Mutations in a nanobody modelled against a SnoaL-like protein

A methionine, the first residue of the target chain, lay in a loop beside the largely helical surface examined here. The target was a SnoaL-like domain-containing protein from Streptosporangiales, possibly a single domain of it, and the binder was a nanobody of 122 residues. All structures came from a prediction model, and every effect was judged by comparing predictions, so nothing was measured.

Target sequence: MATPREIVLAYYDAVDAGDNEALLAMFHPKAVYRRGGYPPIEGADQLRHFYENVRIIAHGSHTVHSAVWQDEHVAARGSFTGVSRDDKDLSAEWADFFVFEDGLIQERTTYFFAPGV

Starting nanobody: QVQLVESGGGLVQPGGSLRLSCAASGFTISNAIMGWYRQAPGKQRELVARFLDEGRTYYADSVKGRFTISGDNAKNTVYLQMNSLKPEDTAVYYCNAFVFTSGPRNRASFYWGQGTQVTVSS

Residues were numbered sequentially along each chain, without an antibody numbering scheme. Each trial was built on and compared with the parent sequence, meaning the best design so far.

The first trial made Phe98Asp in the binder's CDR3. The starting design could not be placed reliably on the target, so Phe98 had no assignable contacts. When the mutation was applied, predicted binding went down, and it was dropped. The variant's placement was also uncertain, leaving no contacts to explain the decline.

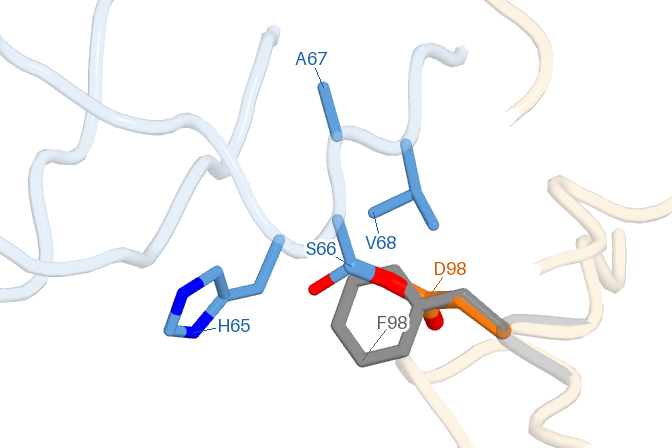
Phe98Asp near target His65, Ser66, Ala67 and Val68, with the old binder laid onto the new pose; in close-ups the old side chain is gray, the new one orange and the target's residues blue. The close-ups each come from a single predicted structure, whose polar contacts are dashed; the text follows the consensus of the predictions, so the two can differ.

The second trial changed the same residue by Phe98Leu. With this mutation, predicted binding improved greatly, and the variant became the parent sequence. The nanobody now had a defined position, with Leu98 resting against the target's helical Ala22, Ala25 and Met26. Leucine probably fitted this nonpolar patch more easily than a bulky ring or a charged carboxylate.

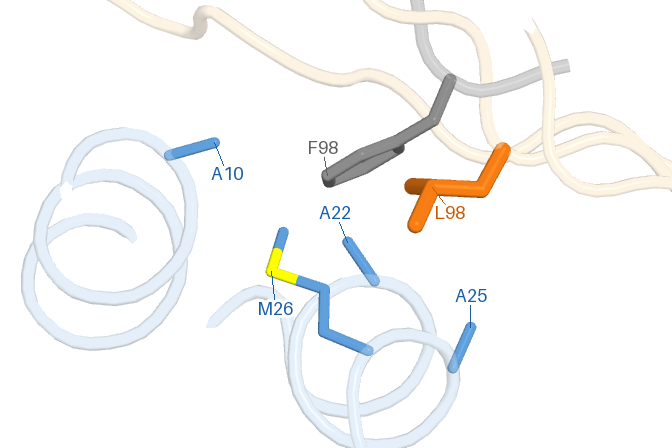
Phe98Leu with target Ala10, Ala22, Ala25 and Met26.

The third trial made Arg107Lys in CDR3. The arginine had lain against target Leu9 and held Asp13 through a salt bridge and a backbone hydrogen bond. Grafting the mutation onto the parent sequence loosened its predicted grip, and Arg107 stayed. Lysine only grazed Asp13. Charge alone was evidently insufficient, perhaps because arginine reaches further and can donate several hydrogen bonds from its flat guanidinium group.

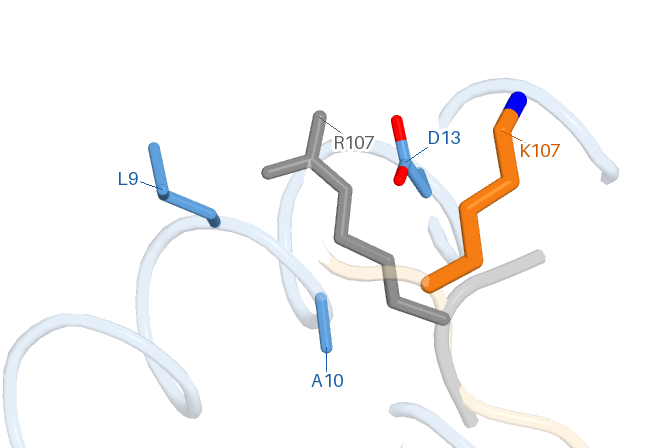
Arg107Lys with target Leu9, Ala10 and Asp13.

The fourth trial made Ser102Thr, at a CDR3 residue with no consistent target contact. Predicted binding was about equal to that of the parent sequence, which was retained. Threonine found no lasting partner either, so its extra methyl group presumably had little to act on.

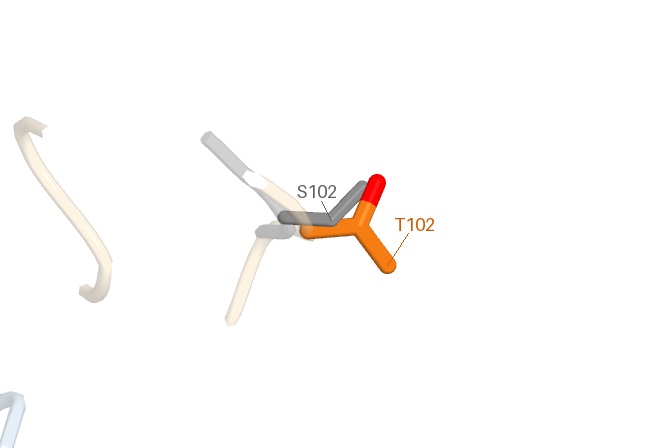
Ser102Thr, with no target residue near enough to draw.

The fifth trial combined Phe100Gln and Phe110Lys in CDR3. Phe100 had covered target Ala2, Ile7 and Ala10, and Phe110 had covered Glu21, Ala22 and Ala25. This variant was predicted to bind far more loosely and was discarded. It could no longer be positioned with confidence. Replacing two aromatic rings with polar side chains probably removed much of the hydrophobic packing, although their separate contributions were unknown.

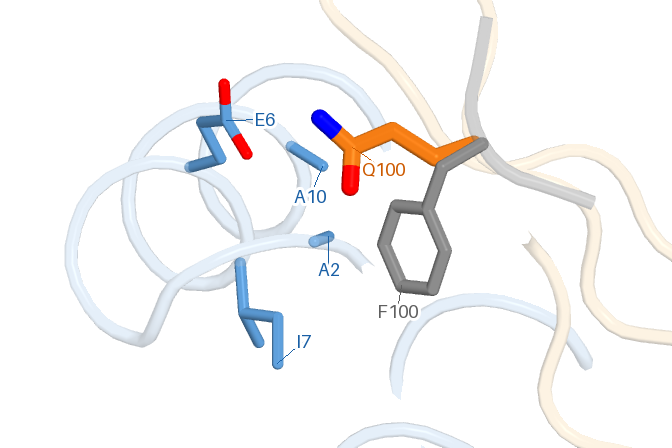
Phe100Gln, laid onto the earlier pose, with target Ala2, Glu6, Ile7 and Ala10.

The sixth trial paired Thr57Val in CDR2, where threonine had only brushed target Asp102, with Arg107Ser, at the arginine bound to Leu9 and Asp13. Together they were predicted to be strongly detrimental, and neither was kept. Val57 remained marginal, Ser107 made only faint contact with Ala10 and Asp13, and binder Asp53 newly met target Met1. Loss of the arginine's interactions was the likelier cause, given the lysine result, but the pairing left this unproven.

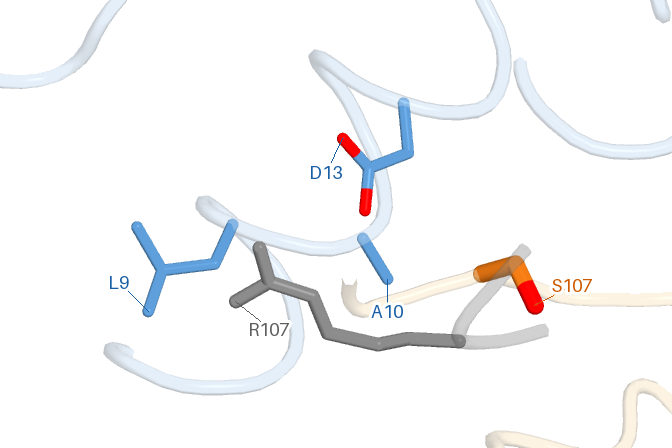
Arg107Ser with target Leu9, Ala10 and Asp13.

The seventh trial made Asn106Pro, at a CDR3 residue that had skimmed target Asp13 and Ala17. When it was applied, predicted binding went up, giving a new parent sequence. Pro106 settled against Glu6 and Leu9 on the target's first helix, and binder Arg105 gained a salt bridge with Asp13. Proline restricts the backbone, so it may have shaped the loop for both contacts while supplying a compact nonpolar surface.

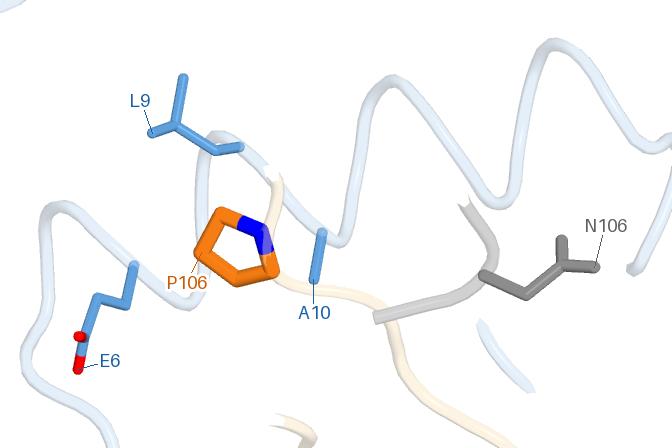
Asn106Pro, with the old binder laid onto the new pose, beside target Glu6, Leu9 and Ala10.

The eighth trial repeated Ser102Thr in this background, where the serine still lacked a regular partner. With the mutation, predicted binding held roughly steady, and serine was retained. Thr102 just reached target Glu6, apparently too lightly to matter.

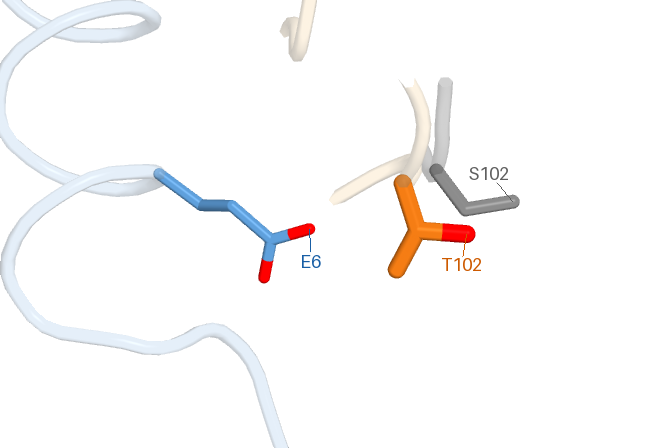
Ser102Thr with target Glu6.

The ninth trial made Pro106Leu, replacing the ring that lay on target Glu6 and Leu9. This loosened the modelled grip, and the parent sequence stood. Leu106 kept Glu6 but lost Leu9, although binder Arg105 added packing against Asp13. A larger hydrophobic group was thus no substitute, suggesting that proline's shape or rigidity mattered.

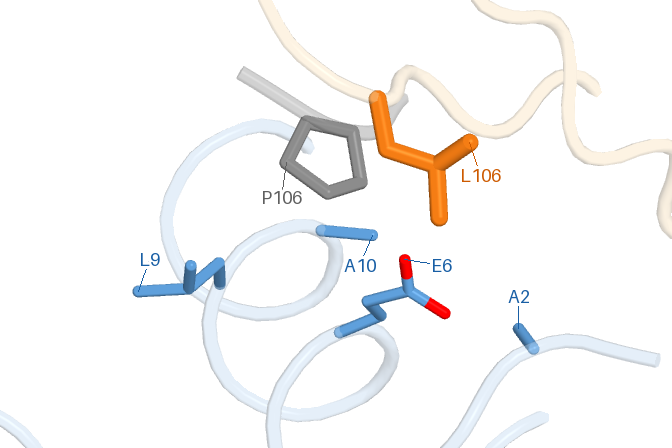
Pro106Leu with target Ala2, Glu6, Leu9 and Ala10.

The tenth trial made Phe100Arg, at the ring covering target Ala2, Ile7 and Ala10. Predicted binding was far worse than that of the parent sequence, so Phe100 stayed. The nanobody shifted, leaving Arg100 in slight contact with Ala25. Binder Arg50 lost its packing on Ala25 and its hydrogen bond to the Phe27 backbone, and binder Leu52 left Gly103. This single mutation suggested that Phe100 anchored the whole arrangement, on a patch too nonpolar to accommodate a charge.

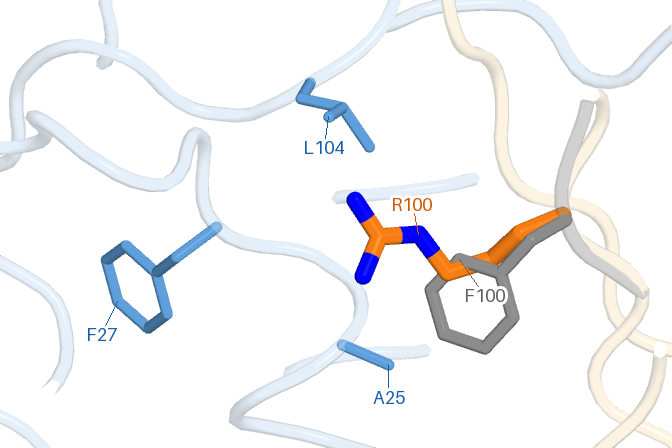
Phe100Arg, with the old binder laid onto the new pose, beside target Ala25, Phe27 and Leu104.

The eleventh trial made Ser30Gly in CDR1, where the serine's backbone had formed a hydrogen bond with that of target Met1. The variant was predicted to bind much like the parent sequence and was not adopted. Glycine preserved the bond, as expected for an interaction that needed no side chain.

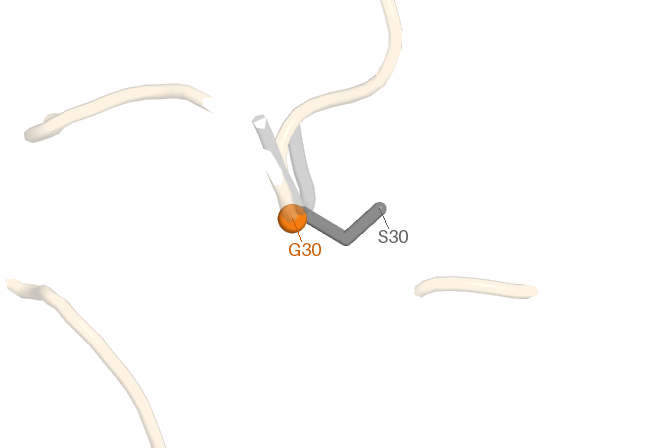
Ser30Gly, with no target residue near enough to draw.

The twelfth trial combined Arg50Phe in CDR2 with the reversion Leu98Phe. Arg50 had donated hydrogen bonds to the target backbone at Ala25 and Phe27 and leaned on Ala25 and Leu104, while Leu98 had contacted Ala22, Ala25 and Met26. The pair was predicted to be strongly detrimental and was rejected. No dependable arrangement emerged. Two rings may have crowded the surface around Ala25, though Phe98 had already accompanied uncertain placement at the start and might have sufficed alone.

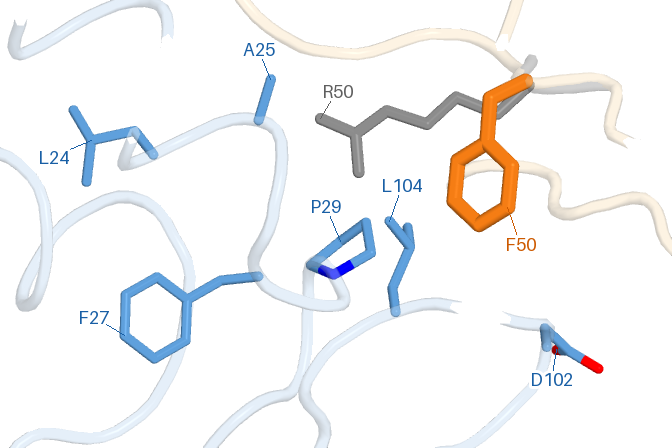
Arg50Phe with target Leu24, Ala25, Phe27, Pro29, Asp102 and Leu104.

The thirteenth trial made Pro106Gly, again at the contact with target Glu6 and Leu9. When it was applied, predicted binding went down, and proline was retained. Gly106 lost both partners and only brushed Asp13. Removing the ring took away packing surface and probably made the loop more flexible.

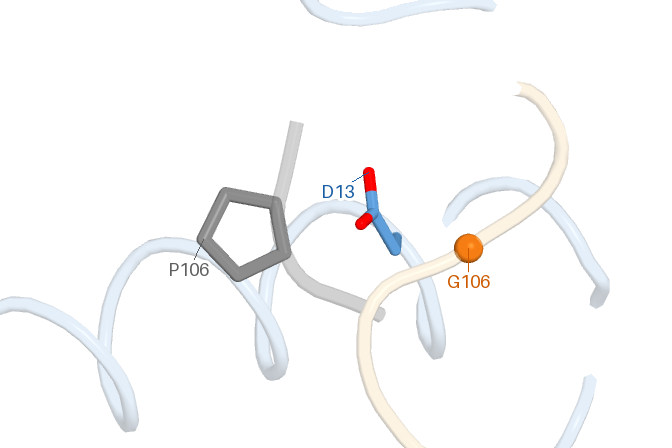
Pro106Gly, with the old binder laid onto the new pose, beside target Asp13.

The fourteenth trial paired Arg107Tyr with Phe110Ser. The arginine had packed against target Asp13 and formed a salt bridge with it, and the phenylalanine had spanned Glu21, Ala22 and Ala25. With these mutations, predicted binding weakened sharply, and both were dropped. Tyr107 still lay on Asp13 but could not pair with its charge, while the small Ser110 reached only Ala22. Either loss, or both, could have been responsible.

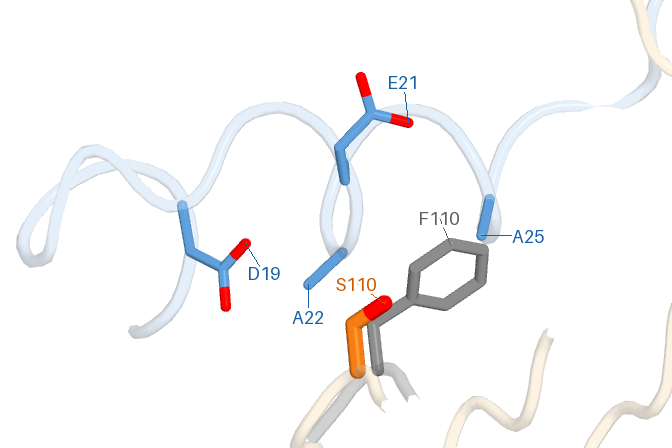
Phe110Ser with target Asp19, Glu21, Ala22 and Ala25.

The fifteenth trial made Ala108Asn, at a CDR3 residue lightly touching target Ala10 and Met26. Grafting it onto the parent sequence greatly loosened the predicted grip, so alanine stayed. Yet Asn108 packed against Ala10 and formed hydrogen bonds to its backbone and to Asp13. Elsewhere, binder Asp53, Arg56 and Tyr58 gained contacts with target Met1, Ala2 and Leu104, respectively, while binder Arg50, Arg56 and Leu98 lost contacts with Phe27, Asp102 and Ala25. The contacts did not clearly explain so large a decline, although the larger side chain may have disturbed the fit of its surroundings.

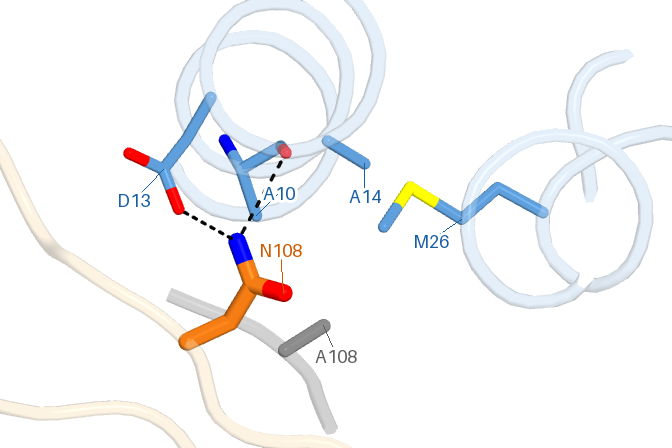
Ala108Asn with target Ala10, Asp13, Ala14 and Met26.

The sixteenth trial combined Phe100Lys with Pro104Trp in CDR3. Phe100 had rested on target Ala2, Ile7 and Ala10, whereas Pro104 had only grazed Leu9. Predicted binding was far worse than that of the parent sequence, and the pair was discarded. The model could not settle on a placement. A charge at position 100 was a plausible cause, as with arginine, but the tryptophan's effect could not be separated.

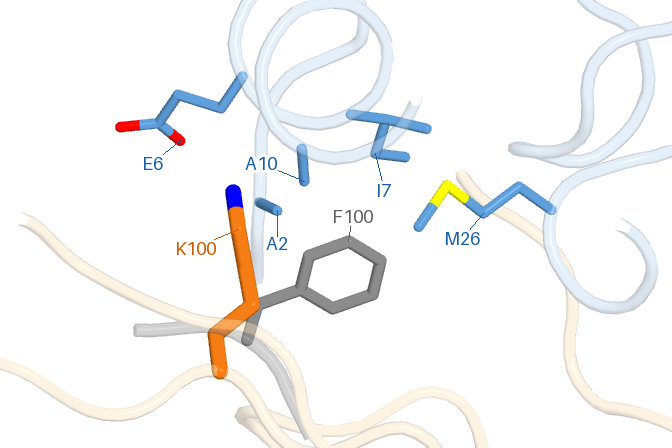
Phe100Lys, laid onto the earlier pose, with target Ala2, Glu6, Ile7, Ala10 and Met26.

The seventeenth trial made Ser30Tyr, at the residue whose backbone bonded to target Met1. The variant was predicted to bind about as tightly as the parent sequence, which stayed in place. Tyr30 packed against Met1 instead of making that bond. Since glycine had also been tolerated, side-chain size seemed to matter little here.

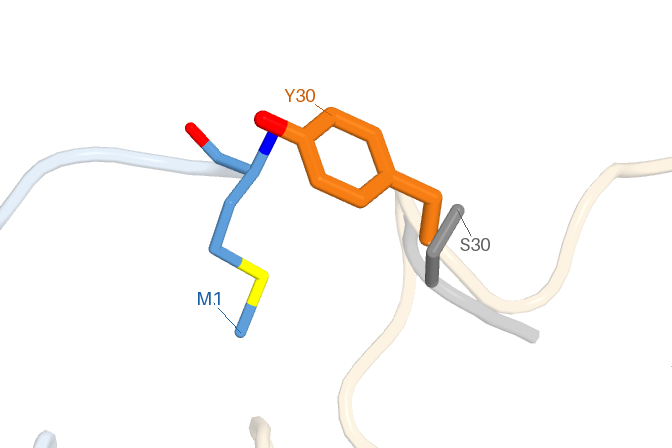
Ser30Tyr with target Met1.

The eighteenth trial made Pro106Glu, opposite the proline's target partners Glu6 and Leu9. Applied to this binder, it was predicted to be strongly detrimental and was rejected. Glu106 lost Leu9 and lay against Glu6, bringing two negative charges together. Repulsion, added to the loss of the ring, probably explained why the penalty exceeded those of leucine and glycine.

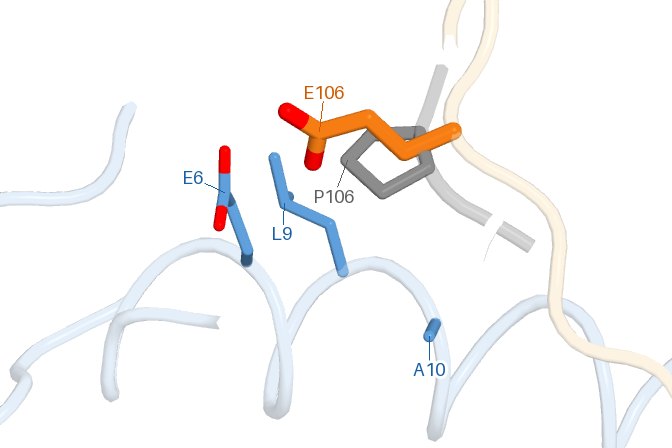
Pro106Glu with target Glu6, Leu9 and Ala10.

The nineteenth trial combined Arg50Thr and Leu98Asn. Arg50 had bonded to the target backbone at Ala25 and Phe27 and contacted Ala25 and Leu104, and Leu98 had lain on Ala22, Ala25 and Met26. When both were applied, predicted binding went up greatly, and the variant became the parent sequence. Thr50 only brushed Leu104, while Asn98 formed a hydrogen bond to the Ala22 backbone and packed against Ala25. Binder Asn31 gained a hydrogen bond to the Met1 backbone, and binder Arg56 and Tyr58 gained packing on target Gly103 and Asp102, respectively, although Arg105 lost its salt bridge with Asp13. Shortening residue 50 may have let CDR2 settle more favorably, with asparagine offering leucine's approximate size and a neutral hydrogen-bonding group. Neither mutation was tested alone, so the gain belonged to the pair.

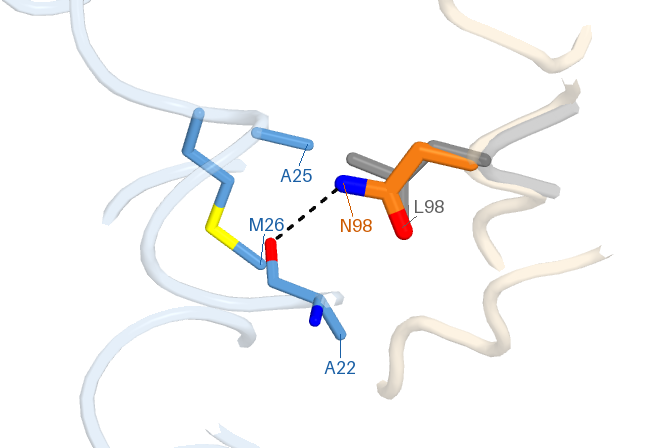
Leu98Asn with target Ala22, Ala25 and Met26.

This last variant was the best overall. It differed from the start by Arg50Thr, Phe98Asn and Asn106Pro, and was predicted to bind far better, through a confidently modelled interface.

Final nanobody: QVQLVESGGGLVQPGGSLRLSCAASGFTISNAIMGWYRQAPGKQRELVATFLDEGRTYYADSVKGRFTISGDNAKNTVYLQMNSLKPEDTAVYYCNANVFTSGPRPRASFYWGQGTQVTVSS

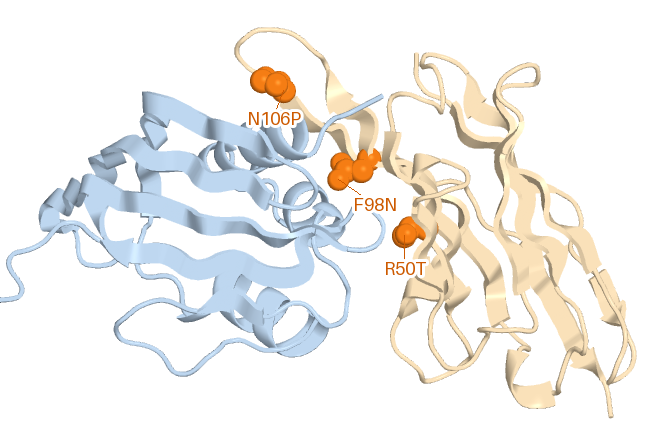
The final complex, with the target pale blue, the binder pale orange and the side chains that differ from the start as orange spheres.

Overall, the predictions favored a binder whose CDR3 covered the target's helices with aromatic and compact side chains. Phe100 lay on target Ala2, Ile7, Ala10 and Met26, and Phe110 on Glu21, Ala22 and Ala25, though the latter was replaced only in double mutants. Proline was preferred at 106, against Glu6 and Leu9, and alanine over asparagine at 108. Arginine was preferred at 107, beside Asp13, although the final model showed packing there without a salt bridge. Position 98 favored a medium-sized uncharged residue, either leucine or, better, asparagine accompanied by Thr50.

Around this core, binder Ile33, Leu52, Arg56 and Tyr58 covered the target from Asp102 to Leu104, Tyr58 and Leu47 met Pro29, Asp61 formed a salt bridge with Lys30, and Asn31 and Asp53 held Met1. These contacts were modelled but never tested by mutation. Binder positions 30 and 102 tolerated the changes tried. The predictions argued against polar or charged residues at 100, phenylalanine or aspartate at 98, and a negative charge at 106 facing target Glu6.